# Editing a minibinder against a RinA family regulator

Our target is a phage transcriptional regulator of the RinA family, from Clostridium.

Here is its sequence: MSKKDDKKFKLTEYTLYNYSSLDVIINNLLLDIEDLQNDITIKASTFEEAIHTNDFRSSVENEVIRRDEKVNVRIKELDAERRCKSNLKRKIDGALTVLTKIELDLVKLRYFSKEKKTWIAVSSELGFDKDHCIKMRNNIIDKLSSLIYP

And here is the starting binder: NKKKKKKEKLKRQLALQFNQNFNKFLEFISDDDDDEDEEEEDEKYDRFPDEAMRLRKAYDEVDEMQ

Modelled complex:
Amino acid sequence: MSKKDDKKFKLTEYTLYNYSSLDVIINNLLLDIEDLQNDITIKASTFEEAIHTNDFRSSVENEVIRRDEKVNVRIKELDAERRCKSNLKRKIDGALTVLTKIELDLVKLRYFSKEKKTWIAVSSELGFDKDHCIKMRNNIIDKLSSLIYP
Amino acid sequence: NKKKKKKEKLKRQLALQFNQNFNKFLEFISDDDDDEDEEEEDEKYDRFPDEAMRLRKAYDEVDEMQ
């Protein structure tokens, strides 16, 4: 197995370990975006009121513009990351549909469980030899990696 | 109420740590350092799934709080 194929294998394994957490990550990114959007809206309204009631100072206006630009850049960064994680979750969901019931049960036991299960525990629950389960895992990961990270 | 607000703050902090661990792994796996032996690289690799599972357990415990 080449170094590139080995890294792709490890990346796919790590991706599966984090699959159940992707919705948590995605939702938190959305909440962070909403917080920043609300902050811009409130400050824009307050700034317009200040301009209308007092003669405007150019240094104050320039400082507000610079802060809003930084916040808008941050919103764009967070949204790009949210879309990346959402697309990853969709790719995993699609890839899992190609697995047999036994293969999916292996993935659930090894990668989706709350507690780390040894190969002895996984094989015992599936009713297969440990070495057979490890070979099956290798085939599963190779298949999923080509679908998620082509 | 105060309990609900504390629970949400903890969940947001853990979600941030999930994402940070994920992004650090992406940096780790893209590194083209050929000088490390396979056993040492495997040990460094294993830290990322272990941390992800620890964070998931912590998140689930907070989510179950009253």
């Amino acid at each position: 197995m080449s170094k590139k194929d080995d890294k792709k294998f490890k990346l796919t394994e790590y991706t599966l370990y984090n699959y159940s957490s992707l919705d948590v990550i995605i939702n938190n990114l959305l909440l962070d975006i909403e917080d920043l959007q609300n902050d811009i809206t409130i400050k824009a309204s307050t700034f317009e009121e200040a301009i209308h009631t007092n003669d405007f100072r150019s240094s104050v206006e320039n400082e507000v513009i610079r802060r809003d630009e930084k916040v808008n850049v941050r919103i764009k960064e967070l949204d790009a990351e949210r879309r990346c994680k959402s697309n990853l979750k969709r790719k995993i969901d699609g890839a899992l549909t190609v697995l047999t019931k036994i293969e999916l049960d292996l993935v659930k036991l090894r990668y989706f469980s709350k507690e780390k299960k040894t190969w002895i525990a996984v094989s015992s629950e599936l009713g297969f030899d440990k070495d057979h389960c490890i070979k099956m895992r290798n085939n599963i990961i190779d298949k999923l990696s080509s679908l998620i990270y082509p | 109420n105060k309990k609900k607000k504390k629970k949400e703050k903890l969940k947001r902090q853990l979600a941030l740590q999930f994402n940070q661990n994920f992004n650090k792994f992406l940096e780790f796996i893209s590194d083209d350092d050929d000088d490390e032996d396979e056993e040492e690289e495997d040990e460094k690799y294993d830290r990322f799934p272990d941390e992800a599972m620890r964070l998931r357990k912590a998140y689930d415990e907070v989510d179950e709080m009253q």

Every structure and every change in binding we discuss is computed, not measured.

## 1. Phe18 to Asp and Asn19 to Met

We begin in the binder's first helix, changing Phe18 to Asp and Asn19 to Met. This design scores far below the start, so we set it aside. Originally, Phe18 rests against the target's Ser21, Val24 and Ile25, while Asn19 touches target Ile25 and hydrogen-bonds to Glu81 and Lys85. The edited binder cannot be placed reliably, leaving us no new contacts to inspect. Burying a charged aspartate against valine and isoleucine is a likely problem, though the methionine may share the blame.

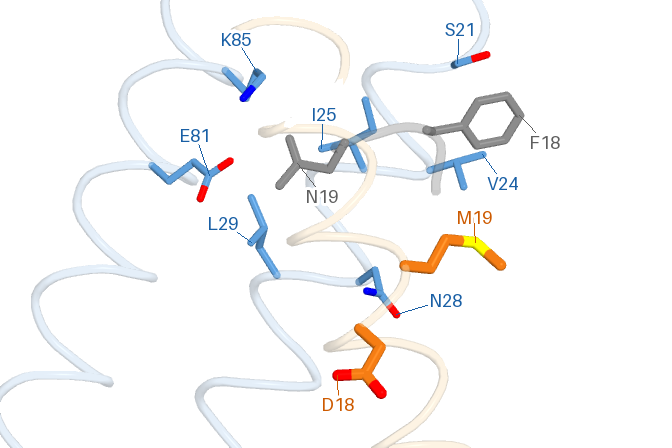
Phe18 to Asp and Asn19 to Met, overlaid on the starting pose, with old side chains gray, new ones orange, and target residues including Val24, Ile25 and Glu81 blue. Only one of the repeated predictions is pictured each time, with dashes for its possible hydrogen bonds; some don't hold up in repeat predictions, and the text doesn't count them.

## 2. Phe18 to Leu and Asn19 to Gln

At the same positions, we try Phe18 to Leu and Asn19 to Gln. The pair is predicted to be beneficial, and we carry both forward in the best design so far. Leu18 stays against target Ser21 and Ile25 but lets go of Val24. Gln19, one carbon longer than asparagine, keeps the contact with target Ile25 and the hydrogen bond to Glu81, gives up the bond to Lys85, and reaches Leu29. Elsewhere, binder Phe22 picks up target Leu22, while some polar contacts disappear. A closer hydrophobic fit is a reasonable interpretation, but we cannot credit either edit alone.

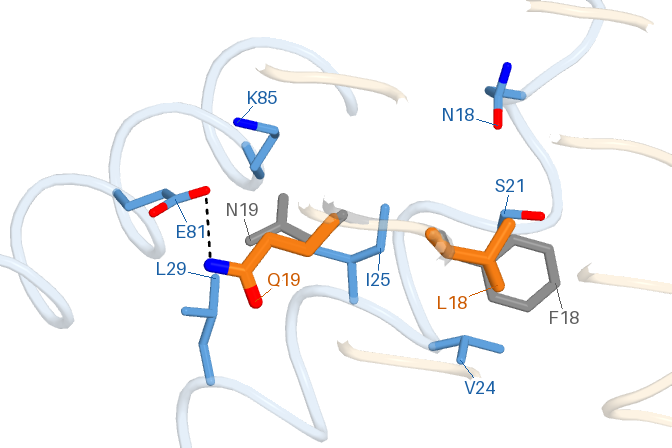
Phe18 to Leu and Asn19 to Gln, beside target Ser21, Ile25, Leu29 and Glu81.

## 3. Leu16 to Glu

Next comes Leu16 to Glu, also in the first helix. It scores level with the best design so far and is not kept. The leucine only grazes target Asn28, so there is little to lose. The glutamate puts its negative charge near target Asp32, apparently without much penalty.

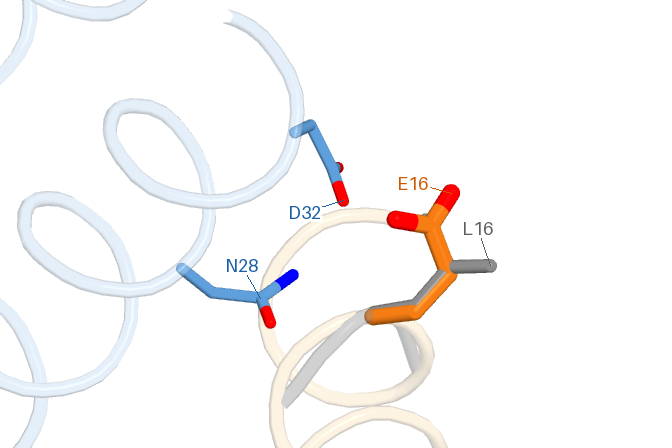
Leu16 to Glu, with target Asn28 and Asp32.

## 4. Gln19 to Leu

What about Gln19 to Leu? This edit is predicted to be neutral, and glutamine stays. Leucine lies against the same target residues, Ile25, Leu29 and Glu81, but its side chain cannot hydrogen-bond to the glutamate. That suggests the bond is dispensable when the side chain still covers this patch.

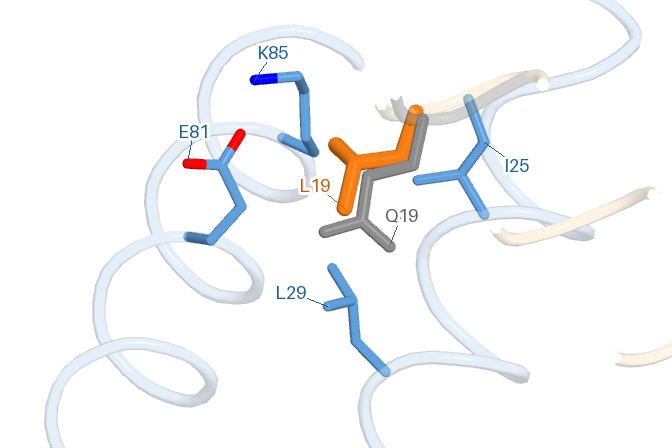
Gln19 to Leu, facing target Ile25, Leu29, Glu81 and Lys85.

## 5. Asp42 to Ser

Moving to the binder's second helix, we change Asp42 to Ser. The design scores about the same, so we retain aspartate. In this comparison Asp42 sits near the target's similarly charged Asp6, whereas serine just brushes target Lys10. Removing a possible repulsion brings no evident gain, perhaps because water already screens it.

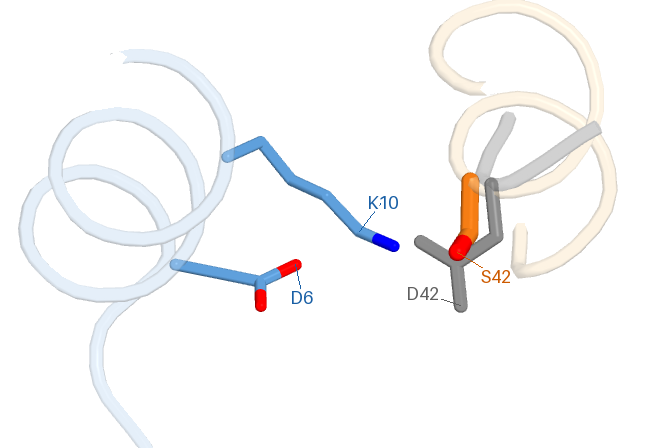
Asp42 to Ser, near target Asp6 and Lys10.

## 6. Leu16 to Tyr

Back in the first helix, Leu16 to Tyr is predicted to be neutral and is left behind. Despite its large ring, tyrosine makes only the same glancing contact with target Asn28 that leucine does. Extra bulk probably offers little at a position so marginal to the interface.

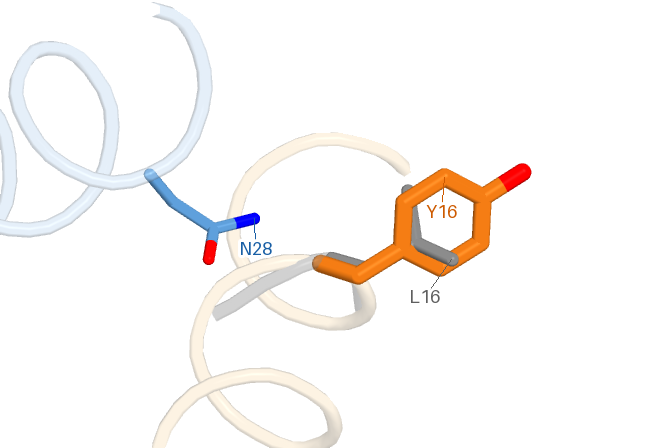
Leu16 to Tyr, next to target Asn28.

## 7. Glu8 to Gln

Earlier in that helix, we change Glu8 to Gln. The result scores on a par with the best design so far, which we keep. Either side chain merely skims target Leu31. The edit removes a charge while preserving shape, and that charge seems unimportant. A salt bridge also appears between binder Asp34 and target Lys3, with no net benefit.

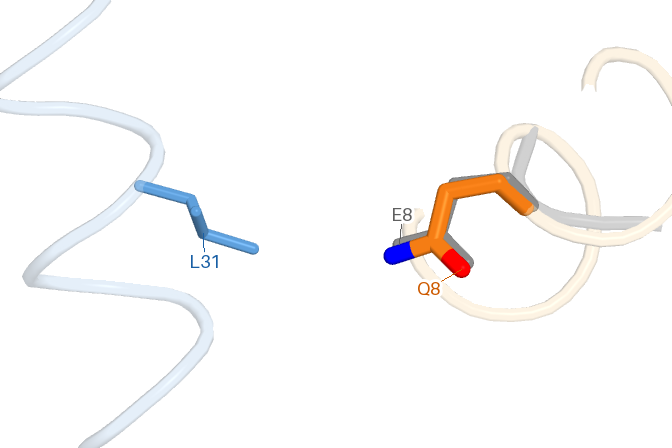
Glu8 to Gln, alongside target Leu31.

## 8. Phe25 to Ile

Now take Phe25 to Ile, toward the far end of the first helix. It is predicted to be deleterious, so phenylalanine remains. The ring spans target Leu11 and Tyr14, while the shorter, branched isoleucine holds only Tyr14. The backbone hydrogen bond linking binder Phe22 with target Tyr14 also goes, and new contacts elsewhere do not compensate. It appears that being hydrophobic is not enough here, and that the ring's reach or flat shape matters.

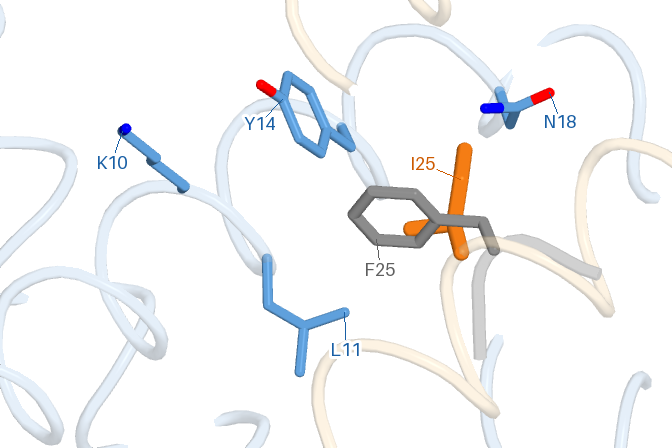
Phe25 to Ile, among target Lys10, Leu11, Tyr14 and Asn18.

## 9. Pro49 to Leu

In the second helix, we change Pro49 to Leu. This scores above the best design so far and takes its place, so Leu49 joins Leu18 and Gln19. Proline touches target Tyr14 and Tyr17, and leucine touches only Tyr17. Binder Arg56 settles against target Ser20, but binder Phe48 and Met53 each give up some contact. The contacts alone therefore do not explain the gain. One possibility is the backbone: proline lacks the amide hydrogen used in helical hydrogen bonding, while leucine suits a helix well.

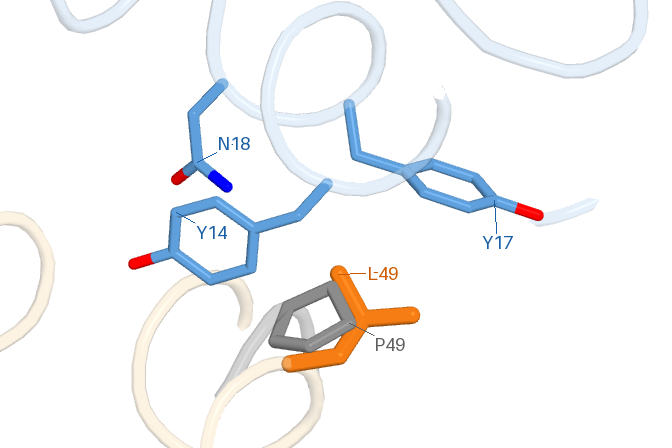
Pro49 to Leu, opposite target Tyr14, Tyr17 and Asn18.

## 10. Phe22 to Trp

We now enlarge a ring in the first helix, Phe22 to Trp. The predicted effect is neutral, and we stay with phenylalanine. Phe22 already nestles among the target's Tyr14, Asn18, Leu22, Lys85 and Leu88. Tryptophan keeps these neighbors and adds Thr15 and Ile25. The site seems to have room for a larger aromatic group, but touching more residues need not improve a design.

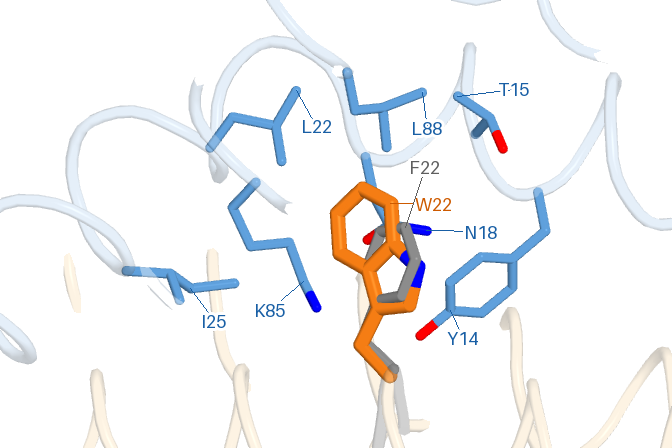
Phe22 to Trp, with target residues including Tyr14, Thr15, Leu22, Ile25 and Leu88.

## 11. Gln19 to His and Phe25 to Arg

Here we combine Gln19 to His with Phe25 to Arg. Together they score below the best design so far, and neither is kept. Histidine covers the same target patch as glutamine and hydrogen-bonds to Glu81. Arginine still lies against target Leu11 and Tyr14, and bonds to Tyr149, but brings its positive charge near Lys85. Meanwhile, binder Leu18 loses its hold on target Ser21 and Ile25. Repulsion and disturbed packing are plausible causes, although we cannot separate the edits.

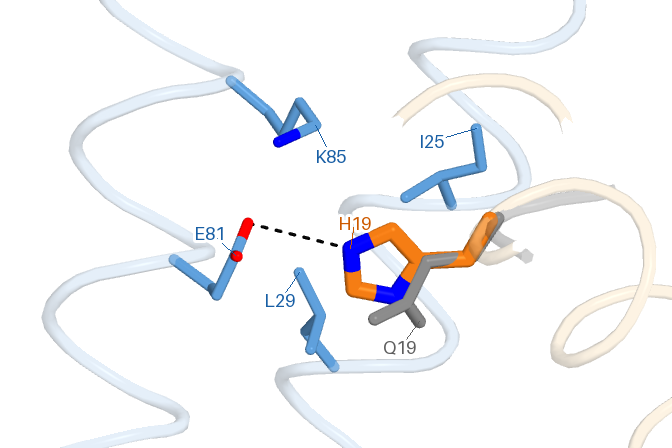
Gln19 to His, beside target Ile25, Leu29, Glu81 and Lys85.

## 12. Asn23 to Gln and Arg56 to Ala

This design edits each helix, with Asn23 to Gln and Arg56 to Ala. It is predicted to be neutral and goes no further. Asn23 hydrogen-bonds to target Glu81 and Lys85, which glutamine hardly contacts. Arg56 bonds to both the side chain and backbone of target Ser20, while alanine only grazes Ser21. Such bonds may be worth little overall because water can replace them.

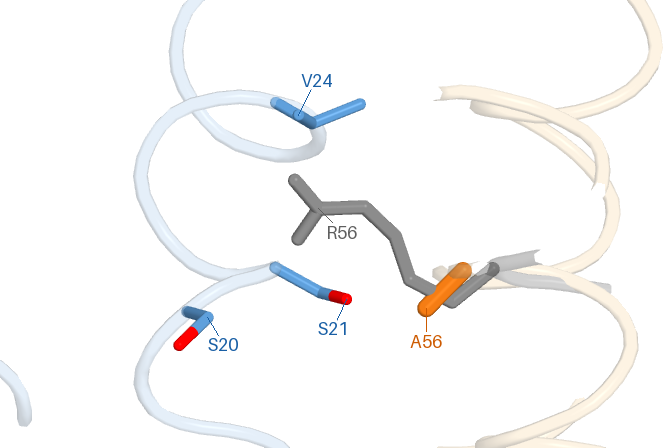
Arg56 to Ala, near target Ser20, Ser21 and Val24.

## 13. Phe22 to Trp and Arg56 to Ala

Suppose we pair Phe22 to Trp with Arg56 to Ala. The design scores level with the best design so far and is not adopted. Tryptophan again adds target Thr15 and Ile25, this time without the backbone hydrogen bond to Tyr14, and alanine again releases target Ser20. Since tryptophan alone is neutral, this strengthens the inference that binder Arg56 is dispensable.

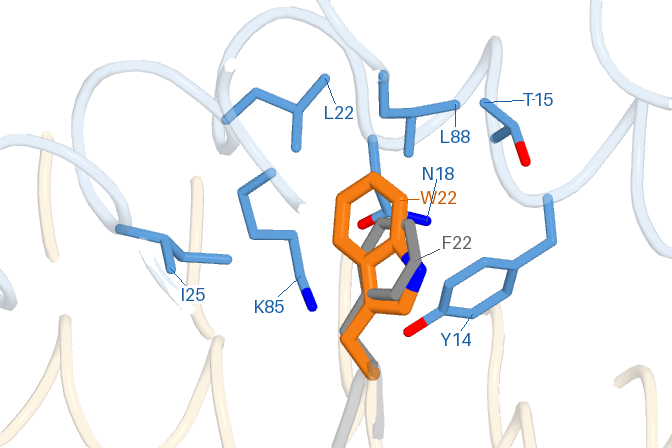
Phe22 to Trp in the paired design, among target Tyr14, Asn18, Leu22, Lys85 and Leu88.

## 14. Leu16 to Met and Asp31 to Glu

Next we make Leu16 to Met, together with Asp31 to Glu in the loop between the helices. The prediction is neutral, so we keep neither. Methionine, like leucine, scarcely meets target Asn28. Binder residue 31 retains its backbone hydrogen bond to target Lys7, an interaction that presumably depends little on side-chain length.

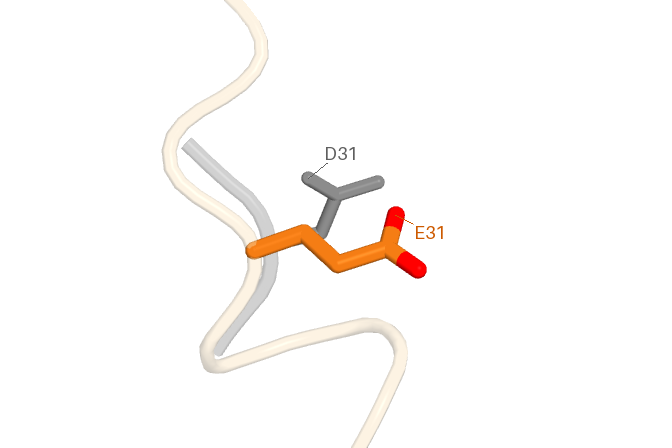
Asp31 to Glu, with no target residue near enough to show.

## 15. Glu41 to Ser

Glu41 to Ser, in the second helix, scores about even with the best design so far, and glutamate stays. The edit trades a salt bridge with target Lys3 for a faint contact with Lys10. A bridge between flexible side chains near the end of the target chain may simply contribute little.

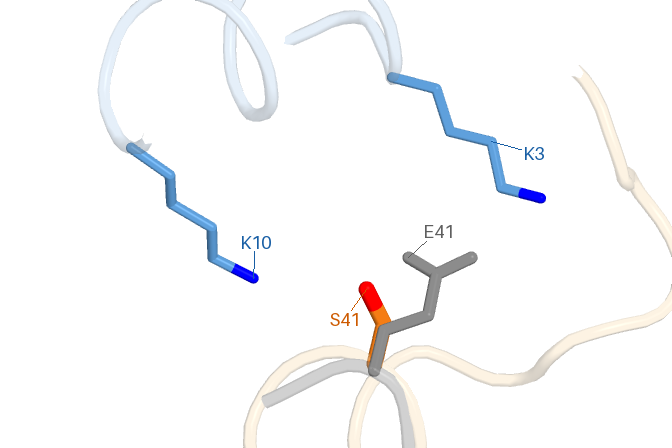
Glu41 to Ser, with target Lys3 and Lys10.

## 16. Tyr45 to Leu and Leu49 to Met

Further along, we change Tyr45 to Leu and Leu49 to Met. The combination is predicted to be deleterious, and we drop it. Binder residue 45 still rests on target Lys10, while Met49 keeps target Tyr17 and adds Tyr14, so the contacts offer no clear explanation. Tyrosine may cover the lysine better, or flexible methionine may cost more to hold in place.

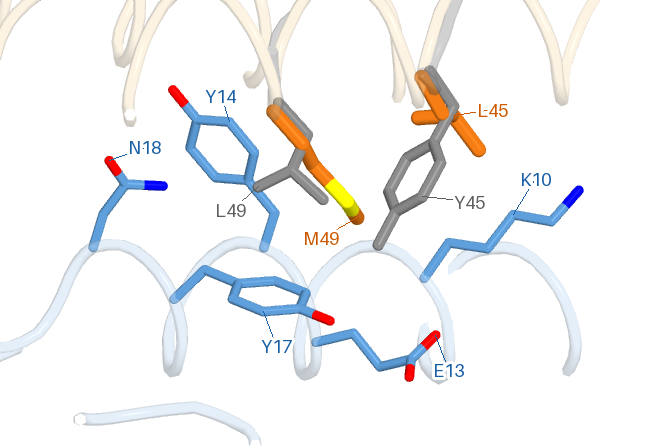
Tyr45 to Leu and Leu49 to Met, facing target Lys10, Glu13, Tyr14 and Tyr17.

## 17. Arg12 to Gln and Phe48 to Tyr

Consider Arg12 to Gln in the first helix and Phe48 to Tyr in the second. This design scores much like the best design so far, which stands. Arg12 forms salt bridges with target Asp32 and Asp35, hydrogen-bonds to Asn28 and leans on Leu31. Glutamine only rests against Asn28. Either ring at binder position 48 just skirts target Tyr14. Unless the edits offset each other, the arginine's network matters less than its appearance suggests.

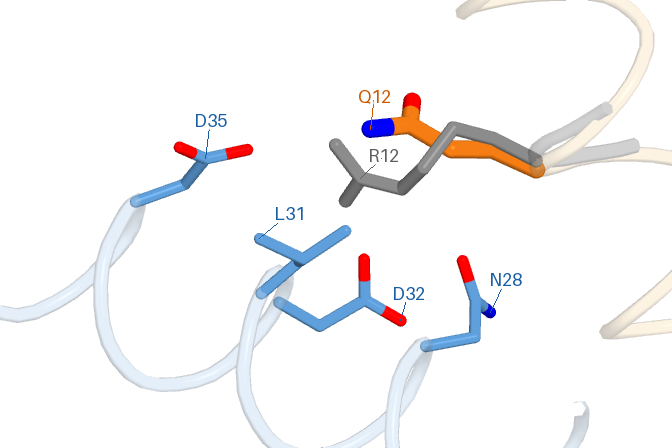
Arg12 to Gln, beside target Asn28, Leu31, Asp32 and Asp35.

## What the predictions favor

The best overall is design 9, carrying Phe18 to Leu, Asn19 to Gln and Pro49 to Leu. It scores far above the start, and its interface is predicted with confidence.

Here is its sequence: NKKKKKKEKLKRQLALQLQQNFNKFLEFISDDDDDEDEEEEDEKYDRFLDEAMRLRKAYDEVDEMQ

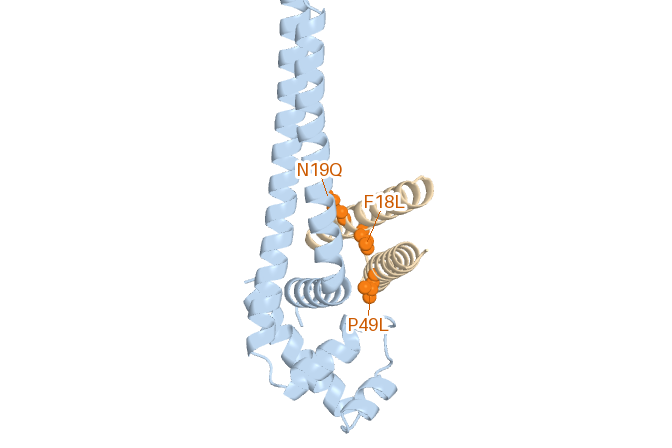
The final complex, with the target pale blue, the binder pale orange, and side chains that differ from the start as orange spheres.

So what does this target want? Along the binder's first helix, the predictions favor uncharged side chains that fit its hydrophobic patches. That means leucine at 18 and glutamine or leucine at 19, around target Ile25 and Leu29. It also means phenylalanine or tryptophan at 22, among target Tyr14, Leu22 and Leu88, and phenylalanine at 25, across target Leu11 and Tyr14. In the second helix, they favor leucine over proline at 49, against target Tyr17, with Tyr45 retained against target Lys10.

Binder positions 8, 12, 16, 23, 31, 41, 42, 48 and 56 tolerate the edits tried, some only tested in pairs, so individual salt bridges and hydrogen bonds look secondary. The predictions argue against shrinking Phe25 to isoleucine and against putting leucine at 45 together with methionine at 49. They also disfavor the paired edits that bring a charge to position 18 or 25, where the target appears to prefer a well-fitted nonpolar side chain.